# Reshaping a nanobody against ribosomal protein bS6

Our starting design is a nanobody modelled against bS6, a protein of the small ribosomal subunit, from Natranaerobiales.

Target: MRAYEVVYVLTPDLEEEQVEEKHNEFKSVIERYGGAPGEIDVWGKRRLAYEIDDYQEGIYALRKFQGENQVLTELERSLKMDESILRYLIARDEDA

Starting nanobody: DVQLVESGGGLVQPGGSLRLSCAYSGSRIFLDGADWYRQAPGKERELVAGIKVGTVLEADSTNYADSVKGRFTISRDSAKNTVYLQMNSLKPEDTAVYYCNARIISPRGINDYWGQGTQVTVSS

This is the structural model for those sequences.
């Protein structure tokens, strides 16, 4: 399995419980497709240099994980389809 | 924090080539996208080329000003944290200061950064 990081930005109007549910939802996608979710680093609410869907801020988190290509594909599909996700990127973790 | 350094400018004859580099550095950063702009003396700054970083499902996307299409190519190397502008078939009209604007995701949010610029001079 290869090491990756995912950074994602949630809409700022989610309540704390809803934010936690989203973190757990994406963790479950990683597990479901044979990946190993790692630590999550919650950055919190931060501004955006440009508006996304009329938002000027978002709730940021970074999660490390390990997996094969199927995990990447299914995680990205889940992030792309989620209305509360303003932006995301998946990158190889060069430090792992 | 985030640092952004352009390089690769210089003097070149018409028809020549140069490759500009835009190196970004910092801790826990992700490139969201980047643009190259240029500004000739007495002119407004203009967009030359842009790149939006792709994903597992989508390739990088690029766009170019009409004046440079077919001659310039924007690219990136994620392992080196660098964005490039390859400039071929250079013309005197390409003479300008070239600026990189990088949009970076970091613990401070999504922010854009500008370099100090690199001079490109095309003359015989």
């Amino acid at each position: 399995m290869r090491a990756y990081e995912v950074v994602y930005v949630l809409t700022p109007d989610l309540e704390e419980e809803q934010v936690e549910e989203k973190h757990n939802e994406f963790k479950s996608v990683i597990e479901r497709y044979g990946g190993a979710p790692g630590e999550i680093d919650v950055w919190g609410k931060r501004r955006l240099a440009y508006e996304i869907d009329d938002y000027q801020e978002g709730i940021y988190a970074l999660r490390k994980f390990q997996g094969e290509n199927q995990v990447l594909t299914e995680l990205e599909r889940s992030l792309k389809m989620d209305e509360s996700i303003l932006r995301y990127l998946i990158a190889r973790d060069e430090d792992a | 924090d985030v640092q952004l350094v352009e390089s690769g400018g210089g003097l070149v004859q018409p028809g020549g080539s140069l490759r500009l580099s835009c190196a970004y550095s910092g801790s826990r950063i992700f490139l969201d996208g980047a643009d190259w702009y240029r500004q000739a003396p007495g002119k407004e700054r203009e967009l030359v080329a842009g790149i939006k970083v792709g994903t597992v499902l989508e390739a990088d996307s690029t766009n170019y000003a009409d004046s440079v299409k077919g001659r310039f190519t924007i690219s990136r190397d994620s392992a080196k944290n660098t964005v490039y502008l390859q400039m071929n078939s250079l013309k005197p009209e390409d003479t300008a200061v070239y600026y990189c604007n990088a949009r970076i995701i970091s613990p401070r949010g999504i922010n854009d950064y500008w370099g100090q610029g690199t001079q490109v001079t095309v003359s015989s």

Numbering is sequential along each chain, with no antibody scheme. Every structure and binding outcome here is computed rather than measured.

The nanobody's CDR1 lies on the target's sheet: Phe30 rests against target Glu5, Val7, Leu62 and Ala91, while Arg28 and Asp32 form salt bridges with target Asp41 and Arg87, respectively. CDR2 meets the helix carrying target Leu72 and Glu76. CDR3 stretches from target Trp43 to the loop around target Tyr50.

Each mutant alters the nanobody and is compared with the best design so far, the current lead.

## 1. Val56Ala, Glu58Asp, Pro107Val

Together, these swaps are predicted to be neutral, so the starting design stays. Ala56 gives up contact with target Leu72. Asp58 keeps the salt bridge to target Lys80 but sits near the like-charged target Glu76. Val107, like proline, touches target Trp43, and binder Lys52 gains a hydrogen bond to target Tyr50. Losses and gains may cancel.

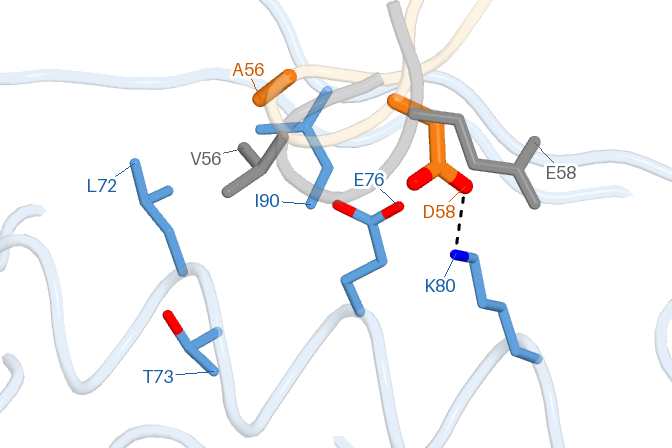
Val56Ala and Glu58Asp near target Leu72, Glu76 and Lys80, with old side chains gray, new ones orange and target residues blue. Throughout, dashed lines are the polar contacts of just the one model drawn; the text counts only contacts that most of the models share.

## 2. Val53Ala, Leu57Val, Asp112Glu

This mutant is expected to be a stronger binder and becomes the current lead. Ala53 gains a backbone hydrogen bond to target Arg87. Val57 trades target Thr73 for Leu72 while staying against Glu76, and Glu112 remains peripheral. Binder Val56 now pairs its backbone with target Ile90. Smaller side chains may let CDR2 settle closer, though no single swap can take the credit.

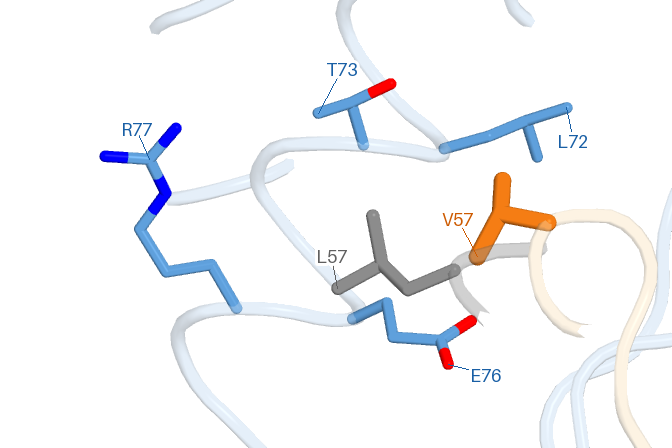
Leu57Val beside target Leu72, Thr73 and Glu76.

## 3. Asp32Asn

Predicted affinity falls sharply. Asparagine keeps the hydrogen bond to target Tyr50 but loses both the salt bridge and the backbone hydrogen bond to target Arg87. Binder Ala53 also lets go of that arginine. Since the two side chains are nearly the same shape, the negative charge is probably what matters.

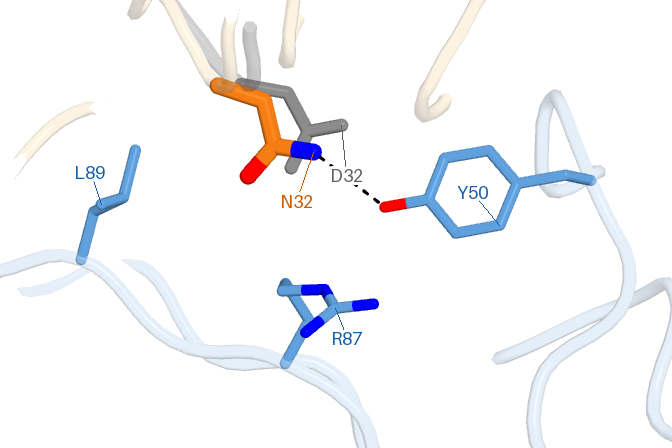
Asp32Asn with target Tyr50, Arg87 and Leu89.

## 4. Pro107Gly, Gly109Leu

This pair is predicted to be strongly deleterious, and the nanobody can no longer be placed reliably. In the lead, Pro107 leans on target Trp43, while Gly109 skims target Arg46, Arg47 and Tyr60. Removing the ring may loosen CDR3, and leucine may crowd it, but we cannot separate the two.

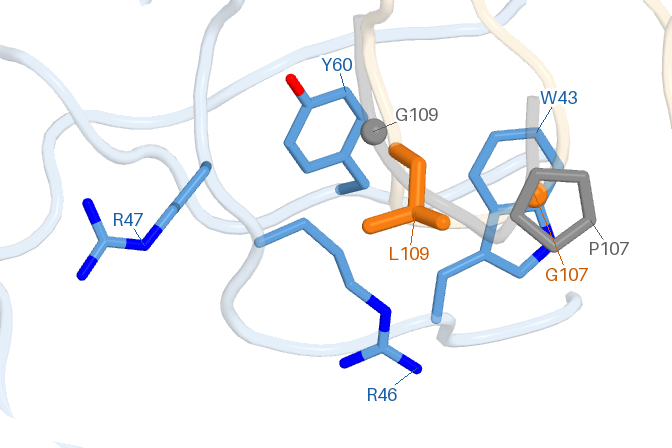
Gly109Leu and Pro107Gly, laid onto the lead's pose, near target Trp43, Arg46, Arg47 and Tyr60.

## 5. Ser106Pro

Here predicted affinity is far lower, with no trustworthy binding arrangement. Ser106 only brushes target Trp43, so lost contacts explain little. Proline restricts the backbone and removes its amide hydrogen, which could distort CDR3.

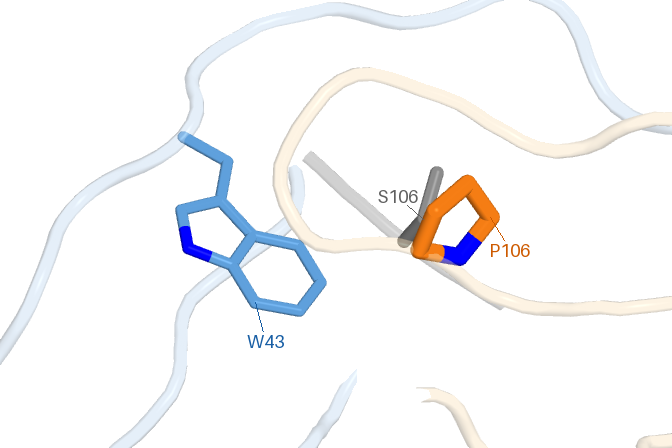
Ser106Pro beside target Trp43.

## 6. Gly54Glu, Thr55Asn, Pro107Asp

Predicted affinity holds about level, and the lead stays. Asn55 preserves the hydrogen bond to target Glu76 and adds one to the backbone of target Ile90. However, binder Val56 and Val57 lose packing against the helix. Glu54 hardly engages the target, and Asp107 retains proline's contacts, so the ring itself seems dispensable.

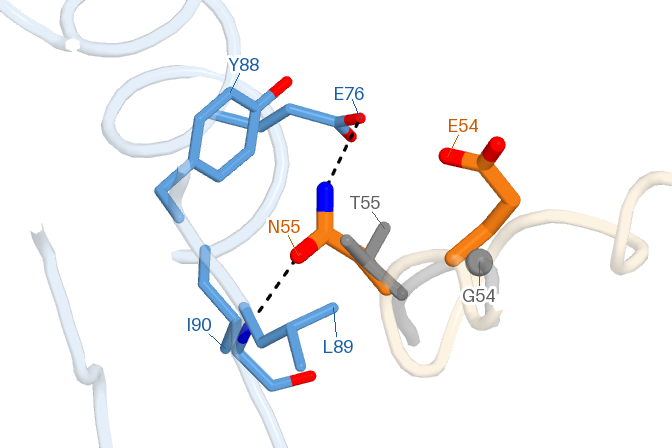
Thr55Asn and Gly54Glu near target Glu76, Tyr88, Leu89 and Ile90.

## 7. Ile110Val

This swap is predicted to diminish binding greatly. Ile110 pairs its backbone with target Arg47 and Ala49, and its side chain lies against target Leu48 and Tyr60. Valine, one carbon shorter, loses Arg47 and Leu48. Over in CDR2, Val56 loses its backbone pairing with target Ile90. An underfilled hydrophobic site may unsettle the wider interface.

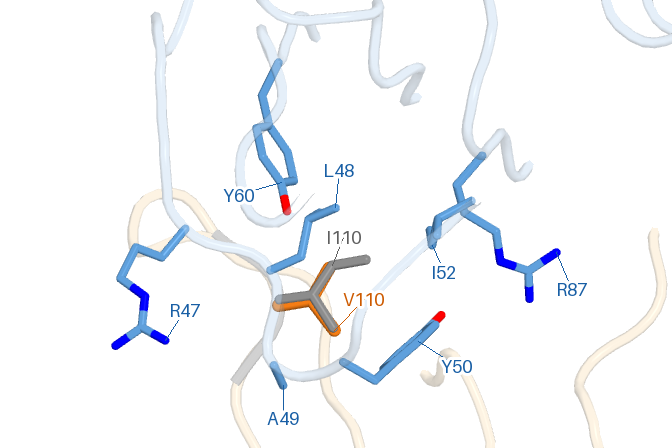
Ile110Val among target Arg47, Leu48, Ala49, Tyr50 and Tyr60.

## 8. Arg103Phe

Phenylalanine is predicted to boost binding, and this mutant takes over as the current lead. Arginine lay against target Tyr50, whereas the ring covers Ala49 as well. Binder Lys52 also gains a hydrogen bond to that tyrosine. An uncharged aromatic side chain plausibly suits this largely nonpolar patch better.

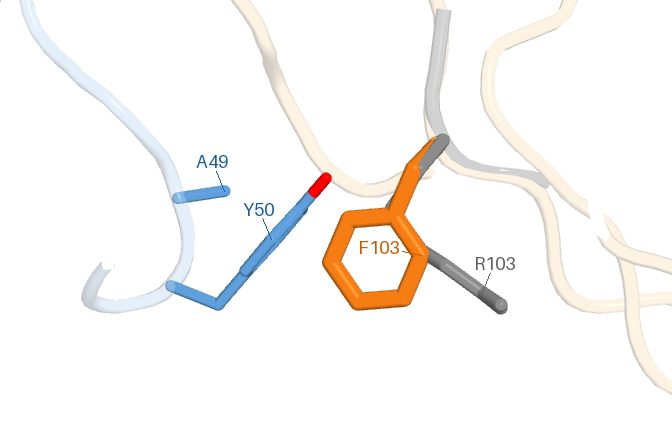
Arg103Phe against target Ala49 and Tyr50.

## 9. Lys52Gln, Glu58Lys

We expect a weaker binder from this pair. Gln52 relieves the like-charge approach to target Arg87 but loses the hydrogen bond to target Tyr50. Lys58 forfeits the salt bridge to target Lys80 and scarcely reaches target Glu76. The backbone hydrogen bonds from binder Asp32 and Ala53 to Arg87 also disappear. Removing repulsions apparently does not repay these losses.

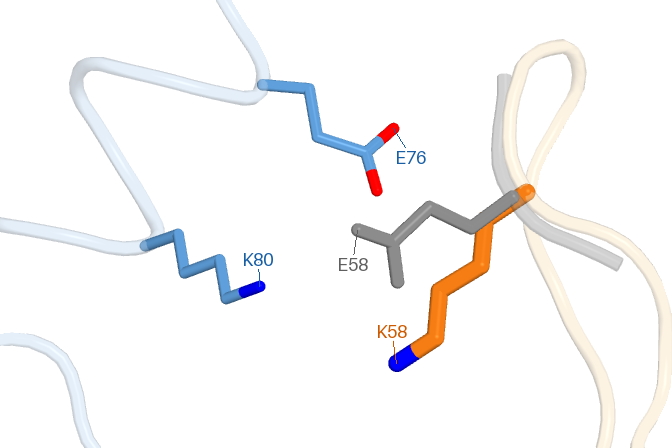
Glu58Lys near target Glu76 and Lys80.

## 10. Leu31Val, Gly109Glu

Predicted affinity falls steeply, and no dependable pose emerges. Leu31 had only grazed target Leu89. Glutamate at 109 might seem a match for target Arg46 and Arg47, yet both replacements of Gly109 now coincide with loss of the pose. The loop may need glycine's small size or flexibility, although neither swap was tested alone.

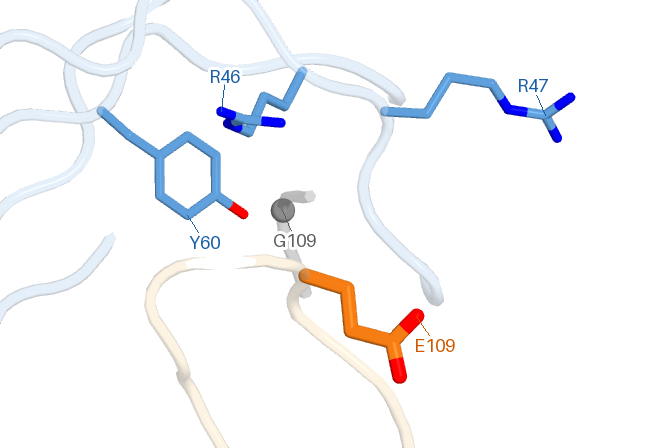
Gly109Glu near target Arg46, Arg47 and Tyr60.

## 11. Glu58Ser, Ile110Leu

These swaps are predicted to be beneficial, and both pass into the current lead. Ser58 gives up the salt bridge to target Lys80 but replaces a like-charge encounter with a hydrogen bond to target Glu76. Leu110 keeps isoleucine's backbone pairing and packing and adds contact with target Ala49, while binder Ile105 slips off target Leu89. Either swap, or both, could supply the gain.

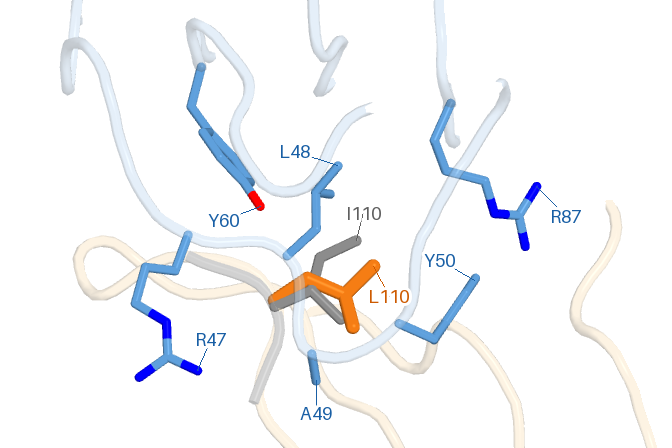
Ile110Leu among target Arg47, Leu48, Ala49, Tyr50 and Tyr60.

## 12. Arg108Gly, Glu112Asp

Predicted binding is essentially unchanged, so we keep the lead. Before and after, position 108 barely reaches target Arg46, and position 112 barely reaches target Ala49. Binder Leu110 loses its packing on Ala49 at little apparent cost. Both swapped side chains seem peripheral.

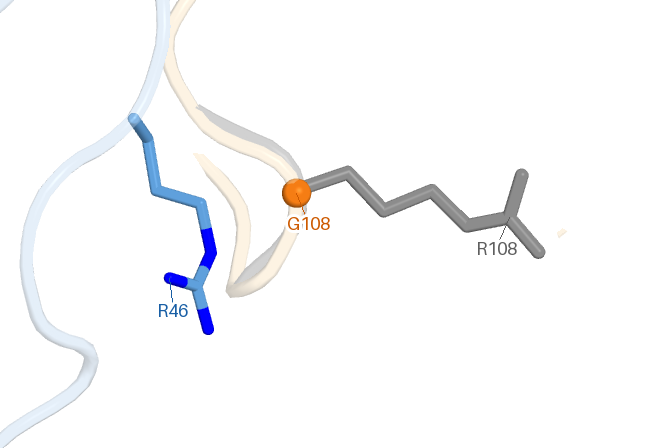
Arg108Gly beside target Arg46.

## 13. Asp32Trp, Phe103Ile

This mutant is expected to be a much weaker binder. Trp32 lies against target Arg87 and Leu89, but without aspartate's salt bridge or its hydrogen bond to target Tyr50. Ile103 keeps Tyr50 and loses target Ala49. Binder Lys52 and Ala53 lose their hydrogen bonds too. Added bulk seems a poor substitute for this polar network, though both swaps may contribute.

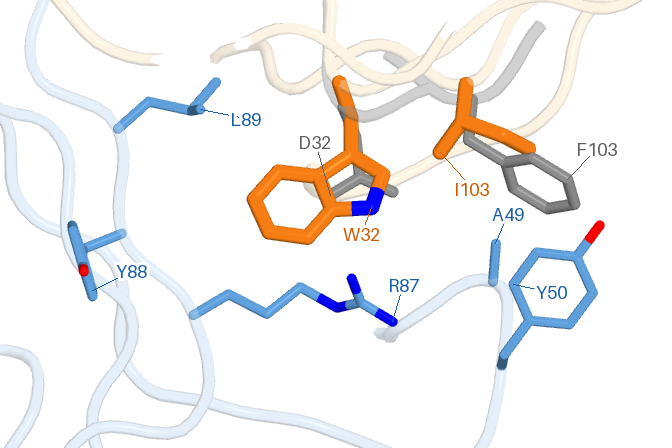
Asp32Trp and Phe103Ile near target Ala49, Tyr50, Arg87 and Leu89.

## 14. Asp32Tyr, Arg108Asp, Glu112Ile

Predicted affinity is much lower for this combination. Tyr32 hydrogen-bonds to target Arg87 but cannot form a salt bridge, and the hydrogen bonds from binder Lys52 and Ala53 vanish again. Asp108 stays marginal, while Ile112 gains contact with target Ala49. Given the result for Asp32Asn alone, losing the aspartate is the likeliest cause.

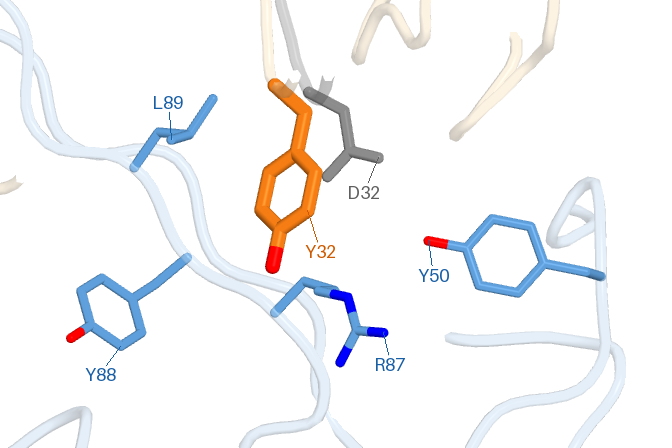
Asp32Tyr with target Tyr50, Arg87 and Leu89.

## 15. Phe30Arg, Pro107Gly, Arg108Asn

The three swaps are predicted to diminish binding severely. Arg30 forms a salt bridge with target Glu5 but abandons phenylalanine's packing on target Val7, Leu62 and Ala91. Gly107 keeps the backbone hydrogen bond to target Arg46 and loses target Trp43, which binder Ile105 now touches. Asn108 contributes little. Uncovering the hydrophobic patch is probably costly, but glycine may share the blame.

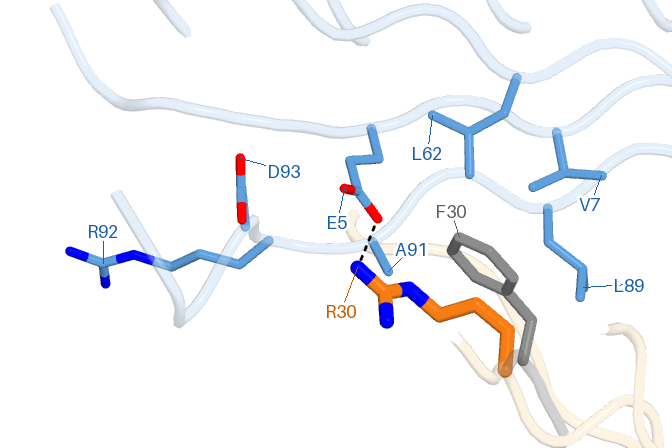
Phe30Arg over target Glu5, Val7, Leu62 and Ala91.

## 16. Ser106Gln, Asn111His, Glu112Asp

This set is predicted to be neutral and is not kept. Like their predecessors, Gln106 only grazes target Trp43, and His111 and Asp112 only graze target Ala49. Binder Ile105 gains contact with Trp43. That glutamine is tolerated at 106 suggests proline's problem lay in the backbone.

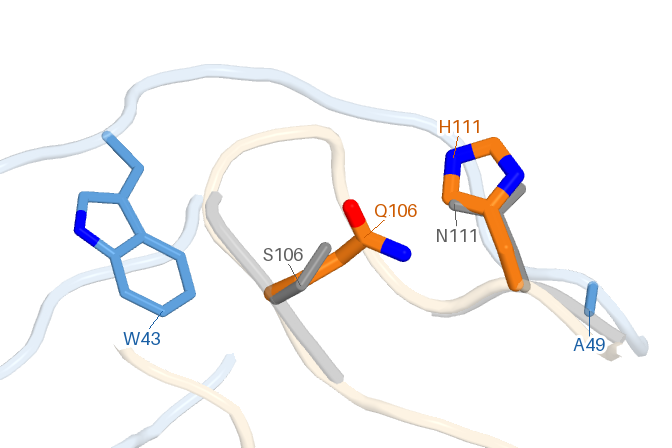
Ser106Gln and Asn111His near target Trp43 and Ala49.

## What this target wants

The best design overall is mutant 11, which carries Val53Ala, Leu57Val, Glu58Ser, Arg103Phe, Ile110Leu and Asp112Glu. Its predicted affinity is much higher than that of the starting design, and its interface is modelled with confidence.

Final nanobody: DVQLVESGGGLVQPGGSLRLSCAYSGSRIFLDGADWYRQAPGKERELVAGIKAGTVVSADSTNYADSVKGRFTISRDSAKNTVYLQMNSLKPEDTAVYYCNAFIISPRGLNEYWGQGTQVTVSS

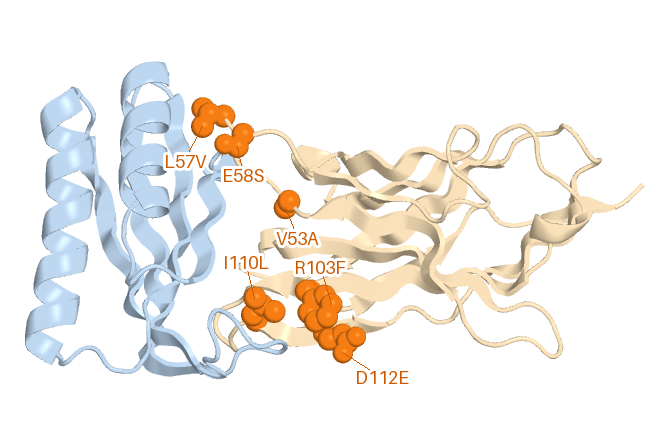
The final complex, with the target pale blue, the binder pale orange and side chains that differ from the start as orange spheres.

The predictions favor a binder with aspartate at 32, bridging target Arg87 and Tyr50, and leucine or isoleucine at 110, against target Leu48 and Tyr60. They favor phenylalanine at 103 over target Ala49 and Tyr50 and, less directly, at 30 over the sheet's hydrophobic patch. In CDR2, the preferred combination has a small Ala53, valines at 56 and 57 against target Leu72, and neutral hydrogen-bonding residues at 55 and 58 facing target Glu76. Binder positions 108, 111 and 112 appear permissive.

The clearest things to avoid in the binder are losing the charge at 32, shortening 110 to valine and placing proline at 106. Replacing Gly109, putting glycine at 107 or arginine at 30, and pairing Gln52 with Lys58 also look unfavorable, although that evidence comes only from combined swaps.